Minibinder variants against 5-oxoprolinase subunit PxpB

The target is the 5-oxoprolinase subunit PxpB from Pseudomonadota.

Target sequence: MQCTIHRLGELALLCEVPPPATLKCQQRIWAMASRASNWAGVVDVVPGMNNLTLVFGPLADARVLETLLREAWEDSEALVADGKLVDIEVAYGGDDGPDLRDVAKHTGLTPAEVVRRHTAPEYIVYFLGFQPGFAYMGGLDKSLATPRRAEPRMAVPAGSVGIGGEQTGIYPAASPGGWQLLGRTDAALFLPQRDPPTLLAPGDRIRFVASKVRA

Starting binder sequence: GEKKWYRYRPYVEPVDNLKDGHPATVIILAKAYEEDGDFFLLADVFVLYEGEVYEVDRDDFEIVQIGENMFQVEINFRGNTLFVYQWVKR

Computed backbone of the complex, before any changes:
């Protein structure tokens, strides 16, 4: 598997590999990010889905950094991140998870079985995006995969826990969104005054814990 | 007045709901300045689509402040409207 390196303006590089995202690919990206954060002239290193963005200062040589990224990709082994474990309490169903029954119908499962399968794994944060504090994660049971809503909601409540395709996650703040809503948490995923402001970081593990289930 | 400059982490946003069904990634490199009590966000916007990187023309995105430390970036790319949120710590 080879990476492709692109220039993003004058002071950034993007290293990317073809989809789909896998844990092994993301672990390799985390290993690259850890190494690159120590290189001279590097200001920031941000993992994404199958990619890594590297920002550098004006005195750094982009061609040298490109060579270093390519070599790091070839040499890096998967980094098993030792992130923190976060339990997220979720009230499933009812007004908190208005799409739970539709997900159950789509998957051929009972609502209770959807909740059981959603809460069973430890999820791993791949990276943050979309809105502050929103974590993209791996670990969703494929049997729960459900397409986005045909008609997105204009106001998804803060704390909503959803499924979109093969992805699951938590909306940190109210926003438009098309994910199927299974439940809601009171956990504060983003607080501007907190340091760091986001609860979750790449490599952290998540367990969803059902506080209520309204089938 | 003197401008005070801020640099921010790249925002990286996978999108999987383009009309053509192809996946893409939005990357935003943002900086800001403060002048005469006003706060202005500047962004370079890129889309990784099918192995190529496209820089989005300034006419094809808009930046709107939606909170004290938050901006929404609305992007038009290949007939799609995409939203990205830039949190800004001063």
């Amino acid at each position: 598997m080879q990476c492709t390196i692109h220039r993003l303006g004058e002071l950034a590089l993007l290293c990317e590999v073809p989809p789909p995202a896998t844990l092994k690919c993301q672990q390799r990206i985390w290993a690259m990010a850890s190494r690159a954060s120590n290189w001279a002239g590097v200001v920031d290193v941000v993992p994404g889905m199958n990619n890594l963005t590297l920002v550098f200062g004006p005195l750094a040589d982009a061609r040298v950094l490109e060579t270093l990224l390519r070599e790091a990709w070839e040499d890096s082994e998967a980094l098993v991140a030792d992130g923190k474990l976060v339990d997220i309490e979720v009230a499933y169903g009812g007004d908190d998870g208005p799409d739970l029954r539709d997900v159950a119908k789509h998957t051929g499962l009972t609502p209770a079985e959807v909740v059981r399968r959603h809460t069973a794994p430890e999820y791993i944060v791949y990276f943050l995006g979309f809105q502050p504090g929103f974590a993209y994660m791996g670990g969703l049971d494929k049997s729960l995969a459900t397409p986005r809503r045909a008609e997105p909601r204009m106001a998804v409540p803060a704390g909503s826990v959803g499924i979109g395709g093969e992805q699951t996650g938590i909306y940190p703040a109210a926003s438009p969104g098309g994910w199927q809503l299974l439940g809601r948490t009171d956990a504060a995923l983003f607080l501007p005054q907190r340091d760091p402001p986001t609860l979750l970081a790449p490599g952290d593990r998540i367990r969803f814990v059902a506080s209520k289930v309204r089938a | 007045g003197e401008k005070k400059w801020y640099r921010y982490r790249p925002y990286v946003e996978p999108v999987d709901n383009l009309k053509d069904g192809h996946p893409a990634t939005v990357i935003i490199l943002a900086k800001a300045y403060e002048e005469d009590g006003d706060f202005f966000l500047l962004a370079d916007v890129f889309v990784l689509y099918e192995g190529e990187v496209y820089e989005v023309d300034r006419d094809d995105f808009e930046i709107v402040q939606i909170g004290e430390n938050m901006f929404q970036v609305e992007i038009n790319f290949r007939g799609n409207t995409l939203f990205v949120y830039q949190w800004v710590k001063r």

All structures and binding effects described here are predicted by computation, and none has been measured.

The first design changes the starting binder by P14Y in strand 2 and I27T in strand 3, and is predicted to bind about as well. P14 sits against target M49, F127 and Y136, and the tyrosine keeps M49 and Y136 but lets go of F127. T27 touches target L8 as the isoleucine does. Elsewhere, binder T25 gains a hydrogen bond to target N51, while binder R9 leaves target V46. Gains and losses may cancel, and the start remains the incumbent, the best design so far and the base for further changes.

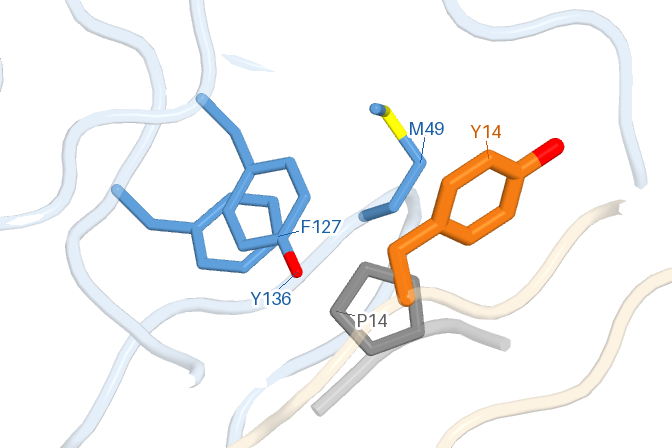
P14Y beside target M49, F127 and Y136, with the old side chain in gray, the new one in orange and target residues in blue. In every panel, a dashed line is a polar contact in that particular model; the discussion ignores those that don't recur across predictions.

With R9L, in the binder loop before strand 2, the modelled interaction is essentially unchanged. The arginine forms a salt bridge with target D44, hydrogen bonds to the backbone of V45 and rests on V46. Leucine cannot supply those polar interactions and finds no lasting contact, though binder Y8 now reaches target V55. The contacts do not explain why the loss costs so little. The incumbent stays.

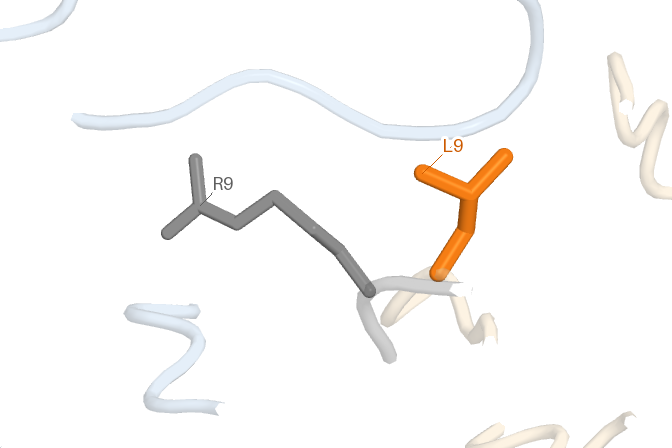
R9L, with the old binder laid onto the new pose and no target residue near enough to draw.

Combining the binder loop changes P10L and P23V leaves predicted binding level with the incumbent. P10 lies against target V46, T53 and V55, and the leucine retains only V46 and T53. P23 just grazes target P19, so little is lost when the valine makes no stable contact. Binder R9 also loses its hydrogen bond to target V45 and its contact with V46. Neither change is kept.

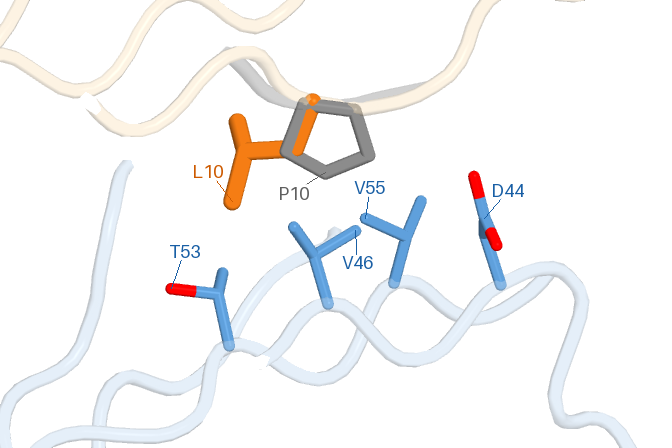
P10L with target D44, V46, T53 and V55.

E13D, in binder strand 2, is neither favored nor disfavored by the calculation. Like the glutamate, the aspartate touches target F130 and hydrogen bonds to its backbone and to Y136, and it also leans against Y136. The shorter acid appears to do much the same job, and the incumbent is retained.

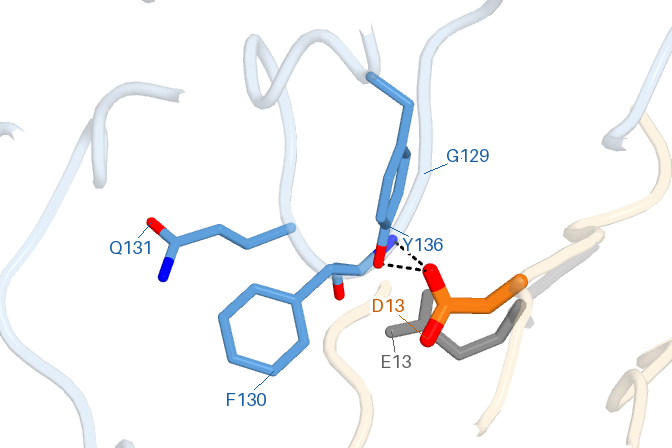
E13D among target G129, F130, Q131 and Y136.

The binder loop change R9M makes no appreciable difference to predicted binding. Methionine is long and flexible like arginine but uncharged, and it holds none of the contacts with target D44, V45 and V46. Binder P10 also comes away from target T53. As with leucine, the result suggests that the salt bridge adds little net benefit in this background. The incumbent keeps R9.

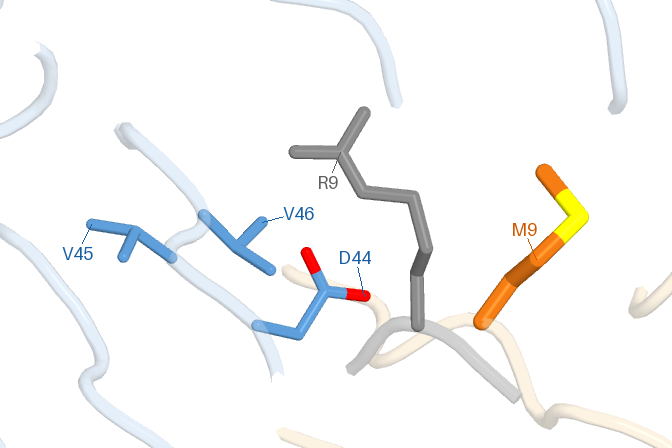
R9M near target D44, V45 and V46.

A design with V12L in strand 2 is predicted to bind much like the incumbent. The valine only brushes a group of target residues that includes V46, G48, N51, T53 and F127. The larger leucine settles against V46, and its backbone hydrogen bonds to that of target F130. Binder F83 also meets target P176. These additions bring no evident advantage, and the change is dropped.

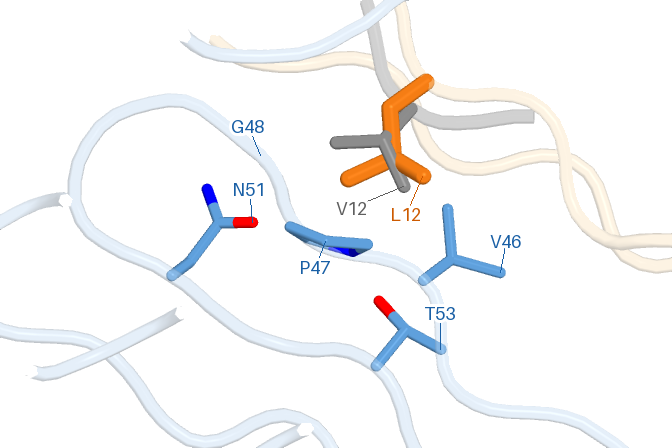
V12L with target V46, P47, G48, N51 and T53.

A design with E13M in strand 2 and V84M in strand 8 is predicted to bind better. M13 gives up the glutamate's hydrogen bonds to target F130 and Y136 but stays against F130, while position 84 only skims F130 before and after. Binder V12 gains contact with target F127 and a backbone hydrogen bond to F130, binder F83 reaches target P176, and binder R7 leaves target V43. A nonpolar side chain may suit this aromatic patch better than an acid, which is costly to remove from water, but neither change is tested alone, so neither can take the credit. This design becomes the incumbent.

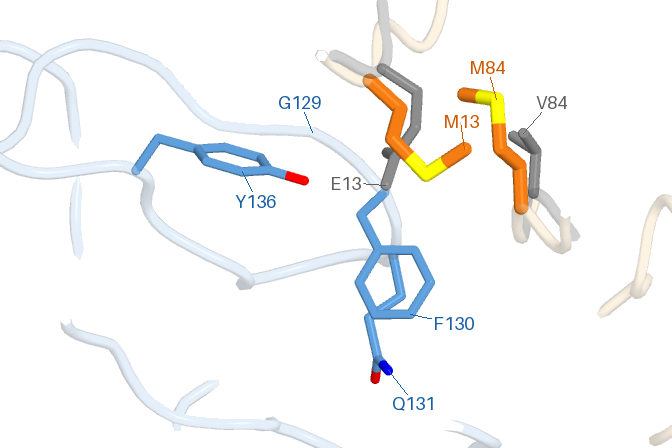
E13M and V84M with target G129, F130, Q131 and Y136.

V53F, in binder strand 5, is disfavored by the calculation. Valine and phenylalanine both lie against target H6 and L8, and binder L29 picks up a contact with L8, so the contacts alone do not account for the decline. The rigid ring may be too bulky to sit comfortably on this target strand. V53 stays.

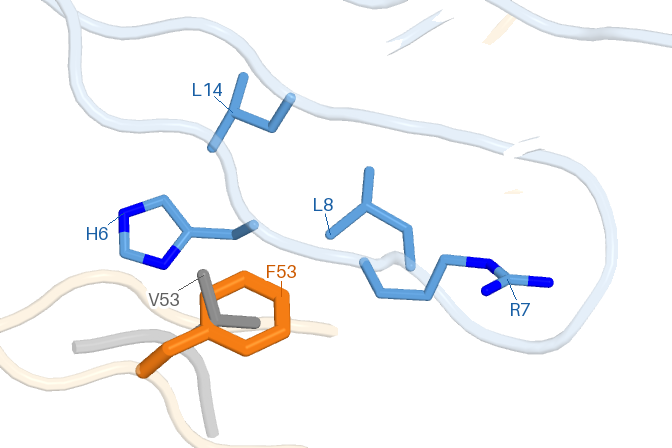
V53F beside target H6, R7, L8 and L14.

With Y11N in binder strand 2, the modelled interaction gets stronger. The tyrosine lies along target loop residues F130, Q131 and P132, and the asparagine trades that packing for a hydrogen bond to the F130 backbone. A short amide is a good partner for exposed backbone groups, and it plausibly fits this loop better than a large ring. The new incumbent carries Y11N, E13M and V84M.

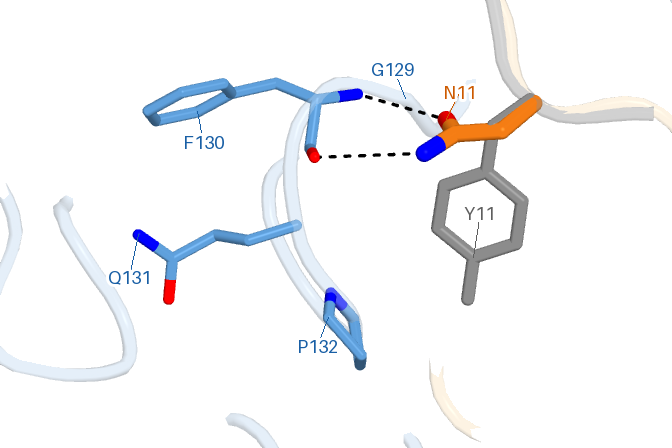
Y11N alongside target G129, F130, Q131 and P132.

F39L, in binder strand 4, leaves predicted binding where it is. Neither side chain makes a persistent contact with the target, which fits a neutral exchange of hydrophobic residues outside the interface. The change is not carried forward.

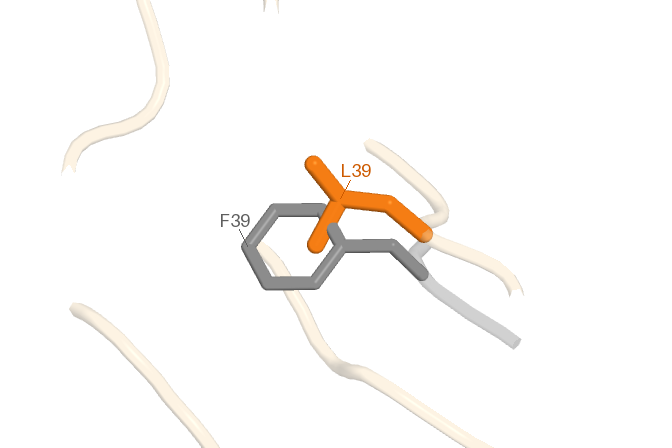
F39L, with no target residue close enough to be shown.

Pairing R9K in the binder loop with V53L in strand 5 gives a modelled interaction of about the same strength. Lysine keeps the positive charge and still touches target D44, but lacks the arginine's salt bridge, its hydrogen bond to V45 and its contact with V46. L53 covers target H6 and L8 as the valine does, while binder I27 and F46 lose touch with target L8 and G9, respectively. The incumbent stands.

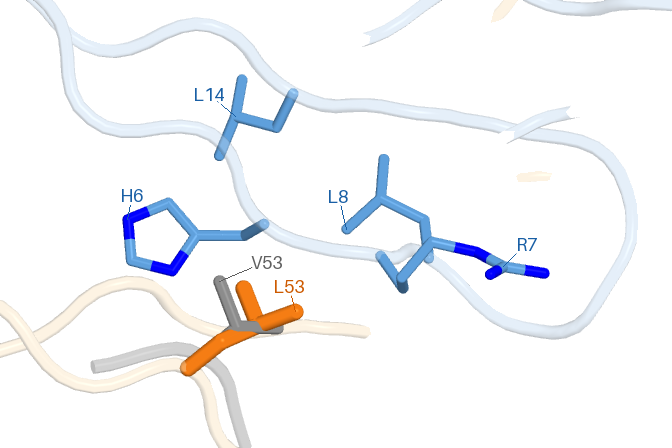
V53L, from the design that also carries R9K, with target H6, R7, L8 and L14.

The design carrying M84R in strand 8 is predicted to bind worse. The arginine presses against target F130, which the methionine hardly reaches. At the same time, binder V12 loses its contact with target F127 and its backbone hydrogen bond to F130, and binder F46 leaves target G9. A long, charged side chain here may disturb the way strand 2 meets the target loop. The incumbent keeps M84.

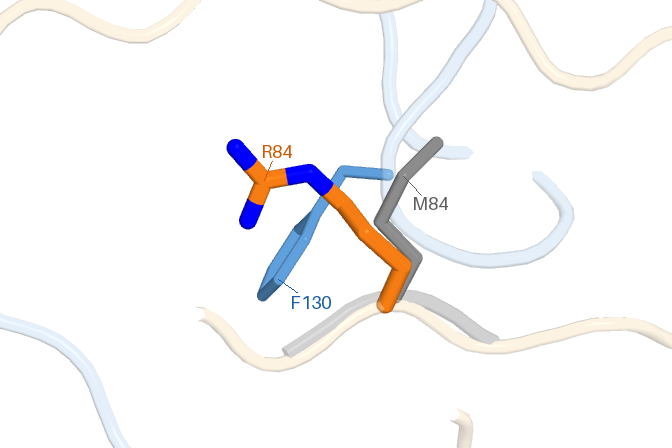
M84R next to target F130.

The calculation shows no clear preference when the binder loop changes P10I and N17L are made together. Isoleucine keeps the proline's contacts with target D44, V46, T53 and V55, and adds L54 and a backbone hydrogen bond to D44. However, binder R9 loses its hold on target D44 and V45, and L17 drops the asparagine's contact with target R148. Binder Y8 and V12 gain target V55 and V46, respectively. This looks like an even trade, and neither change is adopted.

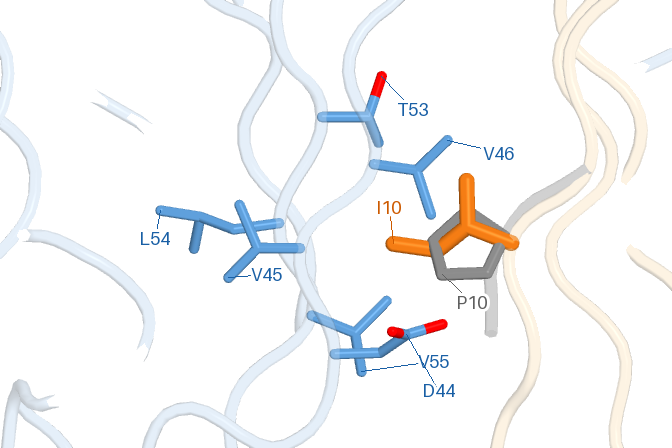
P10I with target D44, V45, V46, T53, L54 and V55.

F46W in binder strand 4, together with Y85R in strand 8, leaves the modelled interaction about as strong as before. The tryptophan rests on target L8 and G9 just as the phenylalanine does. R85 preserves the backbone hydrogen bond to target F130 and the contacts with Q131 and S175, exchanging the tyrosine's packing against F130 for a hydrogen bond to the A174 backbone. Binder F83 now touches target F130 and S175, perhaps compensating for the missing ring. The incumbent is unchanged.

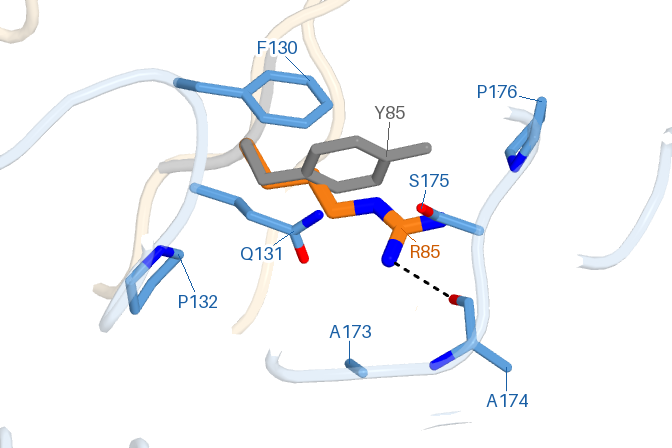
Y85R with target F130, Q131, P132 and the stretch from A173 to P176.

On its own, binder V53L is also neutral in the calculation. Leucine keeps the valine's contacts with target H6 and L8. Binder L29 takes over from I27 against target L8, while binder P10 and F46 lose target D44 and G9, respectively. Set beside V53F, this suggests room for a somewhat larger aliphatic side chain, though less for a ring. The incumbent retains valine.

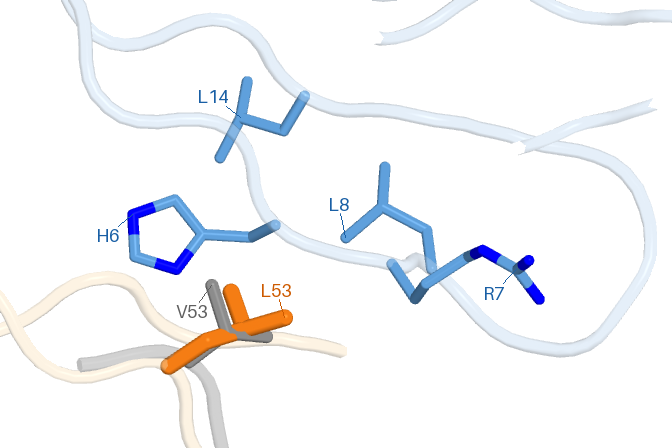
V53L as a single change, beside target H6, R7, L8 and L14.

A design combining D16E in a loop with Y85L in strand 8 is predicted to bind about as well as the incumbent. The longer acid maintains the salt bridge to target R148 and reaches G164 and Q167. L85 keeps the backbone hydrogen bond to target F130 and the contacts with Q131 and S175, but no longer packs against F130. Binder N11, Q72 and F83 gain target F130, P176 and M154, respectively, while binder V12 loses target F127 and binder N17 loses target R148. Neither change is kept.

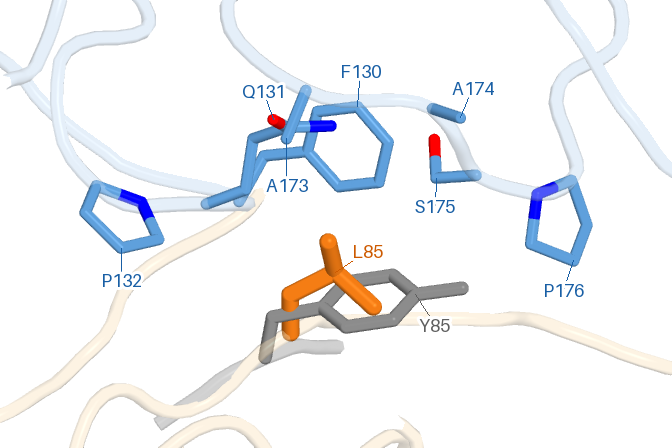
Y85L with target F130, Q131, P132 and residues A173 to P176.

The best design overall carries Y11N, E13M and V84M, and it is predicted to bind far better than the start, with a confidently modelled interface.

Final binder sequence: GEKKWYRYRPNVMPVDNLKDGHPATVIILAKAYEEDGDFFLLADVFVLYEGEVYEVDRDDFEIVQIGENMFQVEINFRGNTLFMYQWVKR

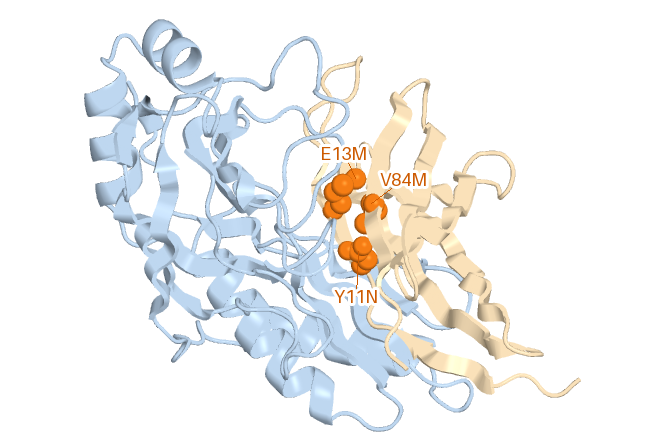
The whole final complex, with the target in pale blue, the binder in pale orange and the side chains that differ from the start as orange spheres.

The predictions favor a binder that fits closely around the target's F130 loop. Binder V12 and Y85 pair with the F130 backbone, and a short polar asparagine is preferred to tyrosine at position 11. Methionines at 13 and 84 are favored as a pair over glutamate and valine. Position 85 keeps its backbone bond as tyrosine, arginine or leucine, so its side chain seems less critical. Nonpolar binder residues surround this core, with P14 on target M49, F127 and Y136, F83 on target P176, and W87 on target P132, F190, P192 and P197.

Further along the interface, hydrophobic binder residues I27, F46, L48 and V53 cover the target strand around H6 and L8, and the calculation prefers valine or leucine to phenylalanine at 53. Binder P10 lies over target V46, T53 and V55. Either acid at binder position 16 pairs with target R148, whereas the salt bridge from binder R9 to target D44 appears dispensable. The predictions argue against phenylalanine at binder position 53 and arginine at 84, and they show that added contacts alone do not ensure a stronger modelled interaction.